# Designing a minibinder against a Nocardia enoyl-CoA hydratase-related protein

Target, an enoyl-CoA hydratase-related protein from Nocardia: MSNNDSAVPAAEPTATRFTAVQDGKVLRITITNPKRKNAIDYDTMVALGDTFRSAAEDRAVRAIVLTGEGGDFCTGADLSASADEARRGITSDMVMDAANRLVRAIVDAPVPVIARIRGAAAGVGVGIALAAAQGYAREDSDM

Starting minibinder: MEIDLDEINRLAAEYASEGGPIPILEHGGGLIKTLRAMREREPDATNEERKERLVEVYEILRDELSPEEARVFERVLVAMLRALS

In silico complex, binder last:
Amino acid sequence: MSNNDSAVPAAEPTATRFTAVQDGKVLRITITNPKRKNAIDYDTMVALGDTFRSAAEDRAVRAIVLTGEGGDFCTGADLSASADEARRGITSDMVMDAANRLVRAIVDAPVPVIARIRGAAAGVGVGIALAAAQGYAREDSDM
Amino acid sequence: MEIDLDEINRLAAEYASEGGPIPILEHGGGLIKTLRAMREREPDATNEERKERLVEVYEILRDELSPEEARVFERVLVAMLRALS
Repeated sequence: MSNNDSAVPAAEPTATRFTAVQDGKVLRITITNPKRKNAIDYDTMVALGDTFRSAAEDRAVRAIVLTGEGGDFCTGADLSASADEARRGITSDMVMDAANRLVRAIVDAPVPVIARIRGAAAGVGVGIALAAAQGYAREDSDM
Repeated sequence: MEIDLDEINRLAAEYASEGGPIPILEHGGGLIKTLRAMREREPDATNEERKERLVEVYEILRDELSPEEARVFERVLVAMLRALS
């Protein structure tokens, strides 16, 4: 098995709108689009999914805490990004696929994902919150 | 060795019905997820190692919870540790 004890990368100063910070054995992920109640665009959905999948292979990570910056959790797809995404060839099906892959990565995480929900949650933001809880409900039926 | 998931789910549901201020994700689901992942990814782990991991994860979750919520999680942890004994 590869040695996977490198720290999760520090927050990215990029267009993707979240940070990920290792705090001891906890990976703290914050969605950082408060002006749009932490709506997430295609690039952010993809990068979040990759972050959860990378954390799943990192044995230094024992729990993930997920929240939104400011007063809201996540209101779903960032519709203000749609025209730019379309110009880049990113279809609504691709956005839906990215959202579904993100939700799946949270469900499949091998550690608890604690969603600290305040304020608004809508669209894929509800899916993210339920994905963290669904590991709970699905496991109760799988004994 | 069987884990009584009905009891754990019932304890978690009891807390949720009392209107706890923390999102639904602080119930015992994270502890159950941890144990399932160990079963799949660390199949050679002993029950003592499983118990140690659950305690470690509980302590992390407790730090994210109010004292009242932590008491509910502790009841879930105790049930799981008993099942592994």

Every structure described here, and every gain, loss or lack of change in binding, was computed rather than measured.

## 1. G30P+A37G

Predicted binding was much stronger with G30P+A37G, which became the baseline. Both positions lie in binder helix 2. G30 had only grazed target P112, whereas proline packed against it; conversely, G37 gave up most of alanine's contact with target P110. As the binder shifted, its K33 traded a hydrogen bond to the backbone of target I106 for one to V107, its R41 gained a backbone hydrogen bond with target R59, and its V57 left target P112. Proline's nonpolar ring plausibly suited P112, but neither substitution was tested alone.

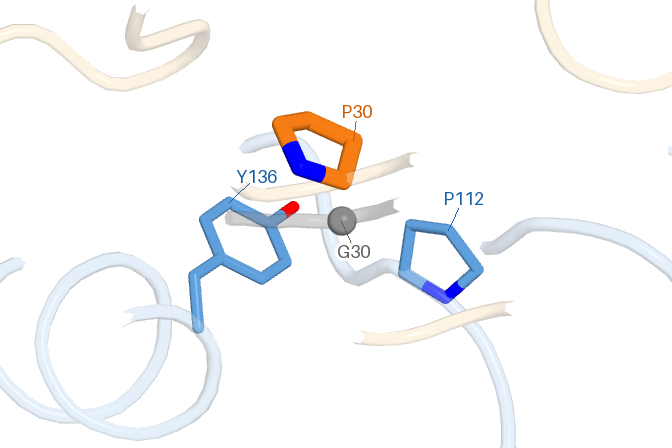
G30P near target P112 and Y136, with the old side chain gray, the new one orange and target residues blue. These views use one predicted model apiece and draw its polar contacts as dashes; some don't hold up in repeat predictions, and the text doesn't count them.

## 2. R53Y+V57I

R53Y+V57I, in helix 3, was predicted to diminish binding and was not kept. Tyrosine preserved packing on target R62 while removing the nearby positive charge of binder R53, and I57 packed on R62 too. However, the pose moved, separating binder P30 from target P112 and costing binder E56 its packing on R62. Those losses may have outweighed any relief of repulsion.

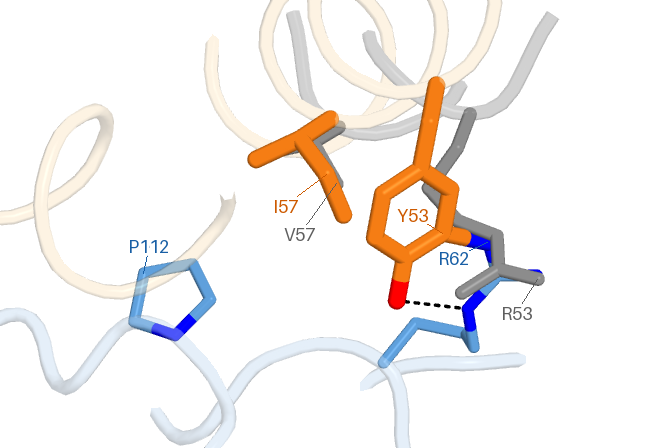
R53Y+V57I with target R62 and P112.

## 3. L5M+K33R+L35I

The modelled interaction got weaker with L5M+K33R+L35I, so the baseline stood. Binder positions 5 and 35 had no lasting target contact before or after. K33, in helix 2, had donated hydrogen bonds to the backbone of target V107 and A109 and packed on A109, V111, P112 and Y136. In a shifted pose, arginine bonded to the backbone of I106, A109 and A131 but packed only on V111 and P112. Its broad, flat tip may have fitted less well than lysine's compact amine.

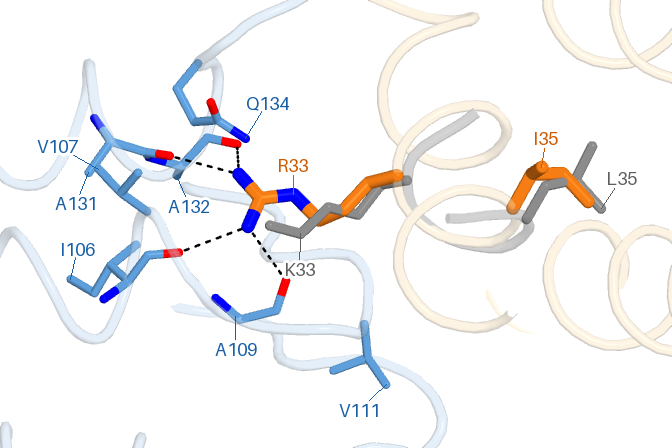
K33R+L35I with target I106, V107, A109, V111 and A131 among the surrounding residues.

## 4. K33W+L35Y+R53L

Predicted binding was sharply reduced by K33W+L35Y+R53L, and the mutant was discarded. No reliable pose emerged, so its contacts could not be read. Tryptophan probably could not replace a slender lysine donating hydrogen bonds to the target backbone, though the extra bulk at binder position 35 or the loss of binder R53 beside target R62 might also have mattered.

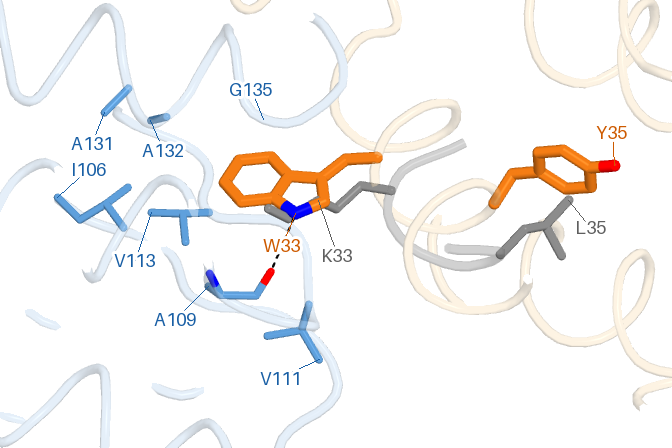
K33W+L35Y with target residues including I106, A109, V111 and A131.

## 5. K33G+L35F

K33G+L35F was expected to hurt binding badly and was also dropped. The binder could not be placed with confidence. Glycine removed both the amine and the carbon chain through which K33 had engaged the target, and it tends to destabilize helices. L35 had made no stable target contact, making the lysine the likelier cause, although phenylalanine could have disturbed the binder's fold.

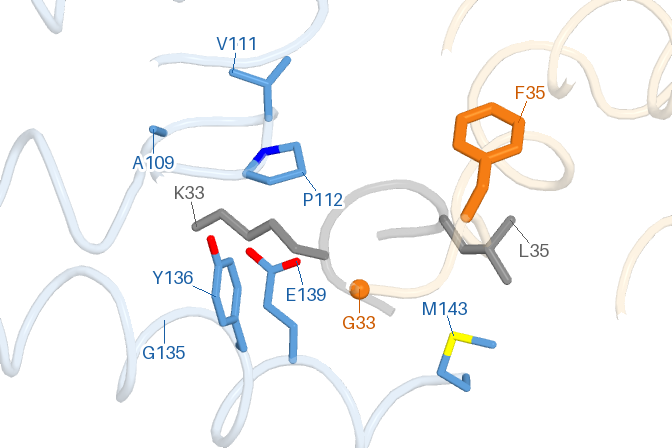
K33G+L35F overlaid on the baseline pose, near target A109, V111, P112 and Y136.

## 6. I32Y+R36H+R53E

With I32Y+R36H+R53E, predicted binding was weaker and the baseline was retained. In helix 2, I32 had packed on target E139 and D140, and R36 had formed a salt bridge with E139. Their replacements lost these contacts, with H36 resting on target Y136 and Y32 just brushing it. E53 did form a salt bridge with target R62, but the shifted binder lost packing from E56 to target K25 and R62, and from I60 to target V26. An attractive new charge pair apparently did not compensate.

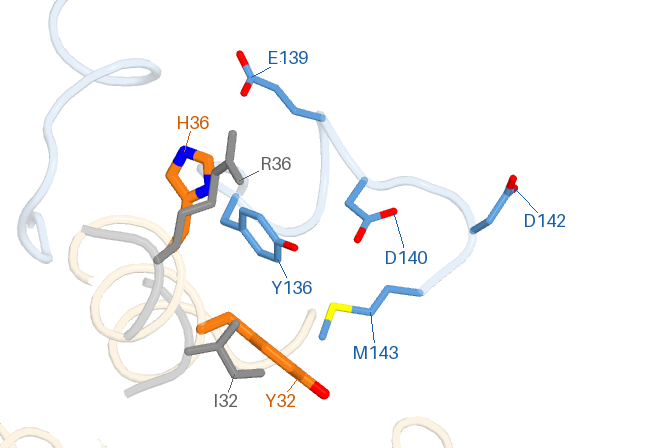
I32Y+R36H with target Y136, E139, D140, D142 and M143.

## 7. L25D+I32V+R53K

L25D+I32V+R53K reduced predicted binding and was set aside. The pose shifted, and D25, in binder helix 2, only skimmed target G135. The shorter V32 no longer packed on target E139 and D140. K53 kept a positive charge beside target R62 without arginine's packing, so the mutant may have paid the same electrostatic cost for less contact.

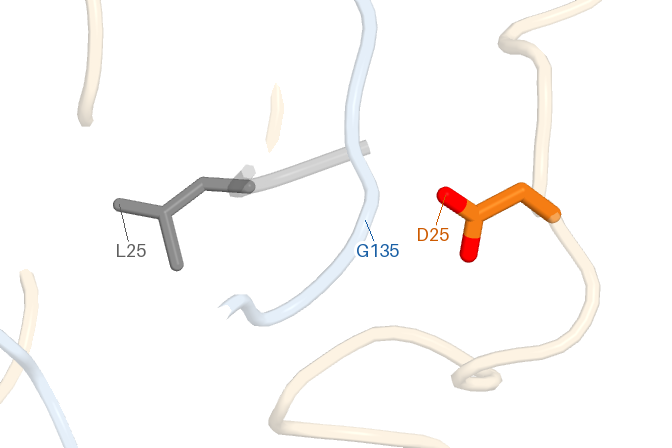
L25D near target G135, with the previous binder overlaid on the new pose.

## 8. P30W+T34I+R41E

The modelled interaction became far weaker with P30W+T34I+R41E, and none of these helix 2 substitutions was kept. Binder P30 had packed on target P112, with T34 at the edge of that contact, while R41 had packed on target P110 close to R59. Glutamate might have complemented R59, and tryptophan might have crowded P112, but without a trustworthy pose neither idea could be checked.

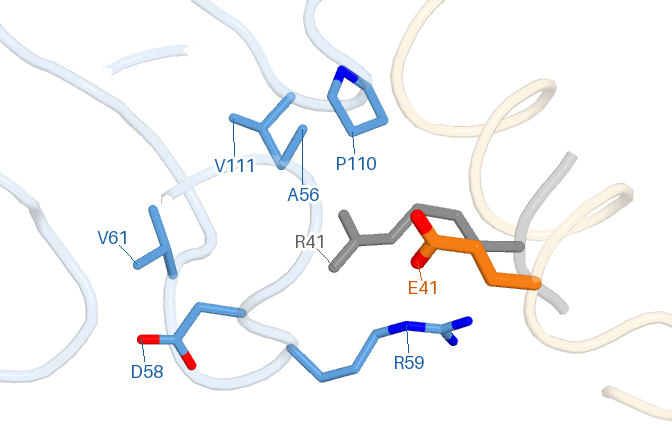
R41E overlaid on the baseline pose, near target A56, D58, R59 and P110.

## 9. L5A+R39I+E42D

L5A+R39I+E42D was predicted to diminish binding greatly, leaving the baseline in place. No dependable pose was found. Isoleucine could not maintain the salt bridge from binder R39, in helix 2, to target D142. Binder L5 had no persistent target contact and loop residue E42 had scarcely reached target R59, so the contacts offered only a partial explanation.

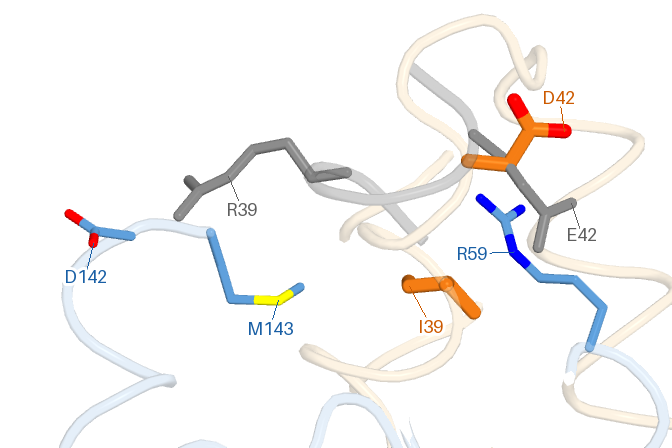
R39I+E42D overlaid on the baseline pose, with target R59, D142 and M143.

## 10. R41Q+E69R+F73Q

Predicted binding was improved by R41Q+E69R+F73Q, which joined G30P+A37G in a new baseline. Q41 still packed on target P110, but it shed the positive charge near target R59 and hydrogen-bonded to the backbone of target A56. In helix 4, where neither original residue had held a target contact, R69 bonded to the backbone of target Y136 and Q73 lightly touched Q134.

The pose also adjusted. Binder V57 regained target P112, I60 packed on target A63, and K33 exchanged its bond to target A109 for one to I106. Less repulsion and new backbone bonds could both have contributed, but no substitution could be credited alone.

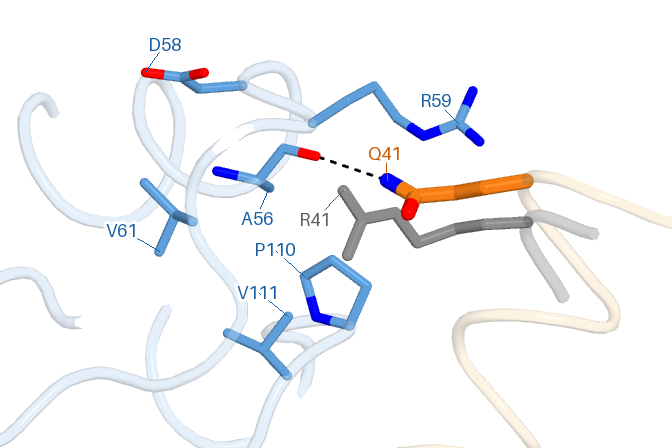
R41Q with target A56, D58, R59, V61, P110 and V111.

## 11. A16I+G28Q

A16I+G28Q left predicted binding essentially unchanged and was not adopted. Position 16, in binder helix 1, made no regular target contact with either side chain, and Q28, in helix 2, only grazed target A133. The pose shifted and binder K33 recovered its bond to target A109, without evident benefit.

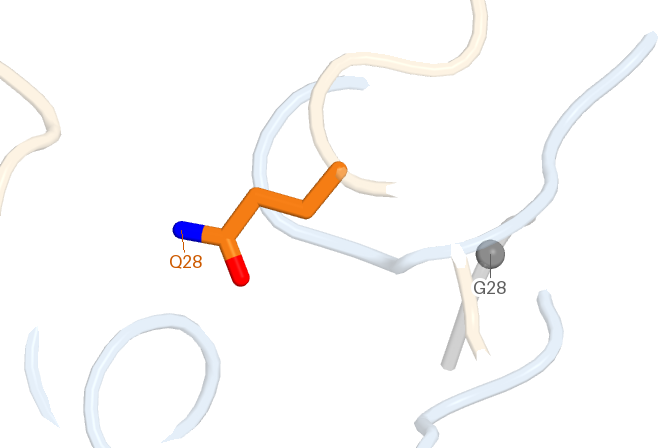
G28Q, with the previous binder overlaid on the new pose and no target residue close enough to draw.

## 12. K33R+R53I

Predicted binding was much weaker for K33R+R53I, which was rejected. R33 still packed on target A109 and V111, but bonded to the backbone of V107 and A109 instead of I106 and V107. I53 packed on target R62, while binder E56 lost its packing there. These modest changes did not readily explain so large a drop. As in mutant 3, though, a design with arginine at position 33 fell short despite conserving the charge.

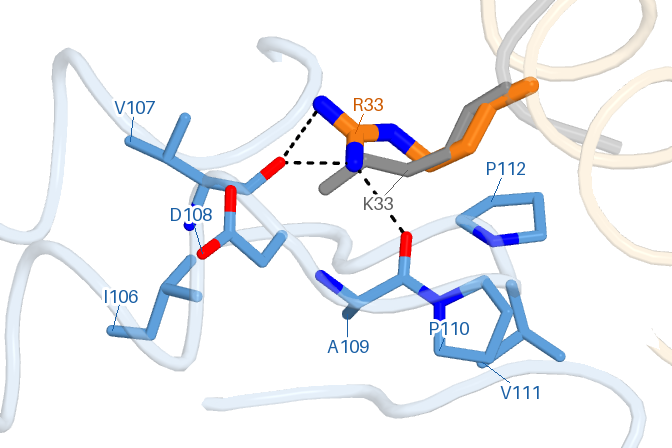
K33R beside the target segment from I106 to P112.

## 13. L61F+E64Q

L61F+E64Q, in helix 3, was expected to hurt binding severely and was not carried forward. Phenylalanine packed on target I114, as leucine had. Binder E64 had formed salt bridges with target R28 and R116 and packed on V65 and I114, whereas Q64 had only hydrogen bonding to R116. Glutamine is similar in size but neutral, so the lost charge was the likeliest explanation, although L61F was not tested separately.

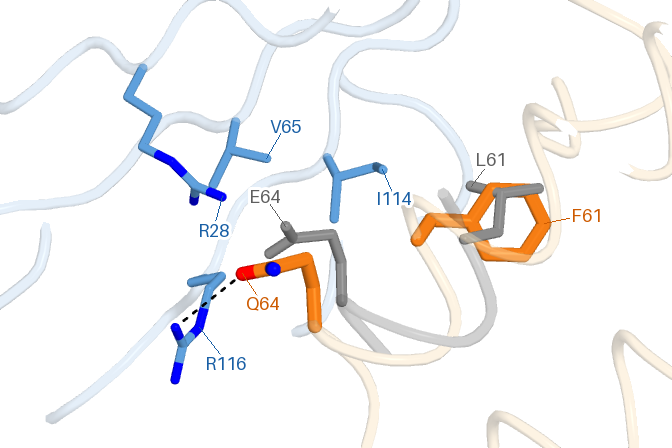
L61F+E64Q with target R28, V65, I114 and R116.

## 14. D6E+R69Q+A83V

The modelled interaction stayed about the same with D6E+R69Q+A83V, and so did the baseline. Binder positions 6 and 83 remained without lasting target contacts. Q69 packed on target Y136 in place of arginine's bond to its backbone, while binder K33 gained a bond to target A109 and I60 lost contact with target A63. The R69 hydrogen bond therefore seemed replaceable.

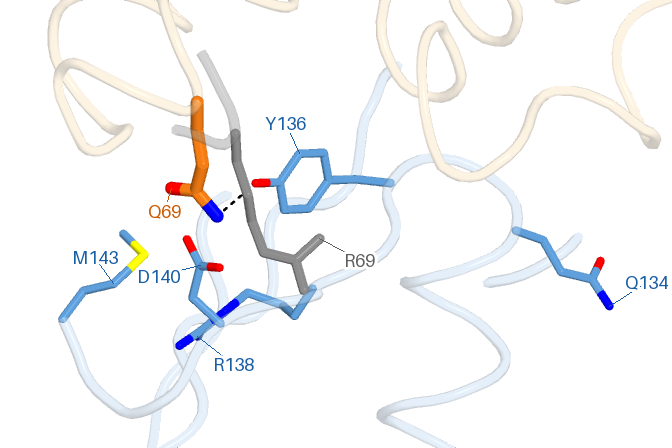
R69Q near target Q134, Y136, R138, D140 and M143.

## 15. P30Q+K33E

P30Q+K33E caused a large reduction in predicted binding and was abandoned. It yielded no credible pose. Glutamine replaced the ring that had packed on target P112 and Q134. Glutamate cannot normally donate hydrogen bonds, and would probably have been repelled by the backbone carbonyls of target I106 and V107 that had accepted them from binder K33.

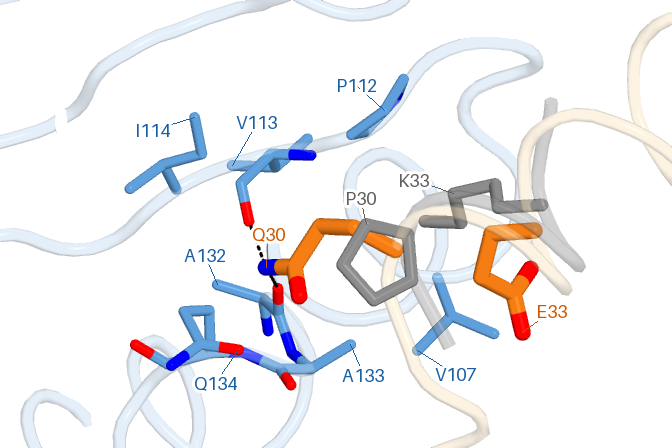
P30Q+K33E with target residues including V107, P112, I114 and Q134.

## 16. E56K+I60Q

With E56K+I60Q, the modelled interaction was far weaker, and the baseline held. The placement of the binder became uncertain. In helix 3, E56 had formed salt bridges with target K25 and R62, and I60 had packed on target V26 and A63. The mutant put a positive charge beside basic residues and a polar amide against a nonpolar patch, either of which could have been costly.

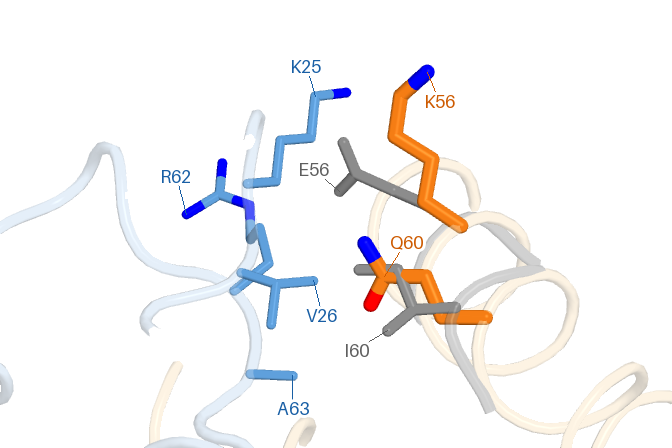
E56K+I60Q overlaid on the baseline pose, with target K25, V26, R62 and A63.

## 17. E56N+R69G

E56N+R69G was predicted to diminish binding and was not kept. In a shifted pose, the shorter, neutral N56 lost the salt bridges and only brushed target K25, while G69 lost contact with target Y136. Mutant 14 had tolerated replacing R69, which pointed toward E56N, but glutamine there had still packed on Y136, so glycine may have shared the blame.

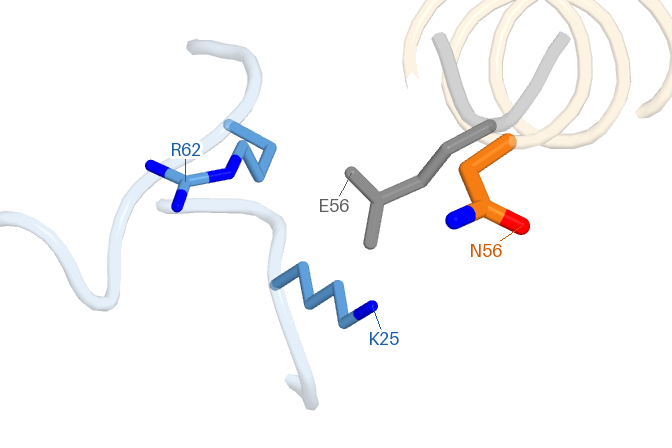
E56N with target K25 and R62.

## The best design

Mutant 10, carrying G30P+A37G+R41Q+E69R+F73Q, was the best overall, with a confidently modelled interface and much stronger predicted binding than the starting design.

Its sequence: MEIDLDEINRLAAEYASEGGPIPILEHGGPLIKTLRGMREQEPDATNEERKERLVEVYEILRDELSPERARVQERVLVAMLRALS

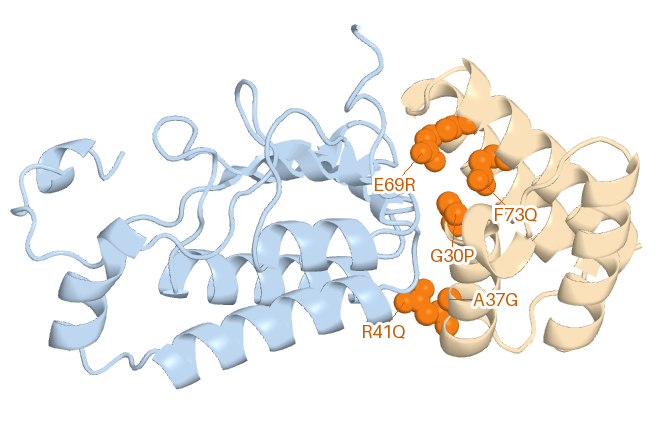
The final complex, with the target pale blue, the binder pale orange and side chains that differ from the start as orange spheres.

## What this target wants from a binder

The predictions favored an interface carried by binder helices 2 and 3, though substitutions always came in groups, so each preference is an inference. In helix 2, they favored proline at position 30 against target P112, and lysine at 33 bonding to the backbone around target I106 and V107. Every mutant that replaced this lysine fared worse, even with arginine. Glycine at 37 and a neutral hydrogen-bonding glutamine at 41, near target A56 and P110, belonged to the improved combinations.

In helix 3, they favored glutamate at 56 facing target K25 and R62, and at 64 facing target R28 and R116. Between these, nonpolar V57, I60 and L61 covered target P112, V26, A63 and I114. Binder E42 paired with target R59 from the preceding loop, and position 69 in helix 4 accepted arginine or glutamine against target Y136.

The predictions argued against replacing binder K33, neutralizing or reversing E56 or E64, and putting bulk or polarity at position 30. They also gave no support for replacing binder R53: despite its like charge beside target R62, no mutant lacking it matched its baseline.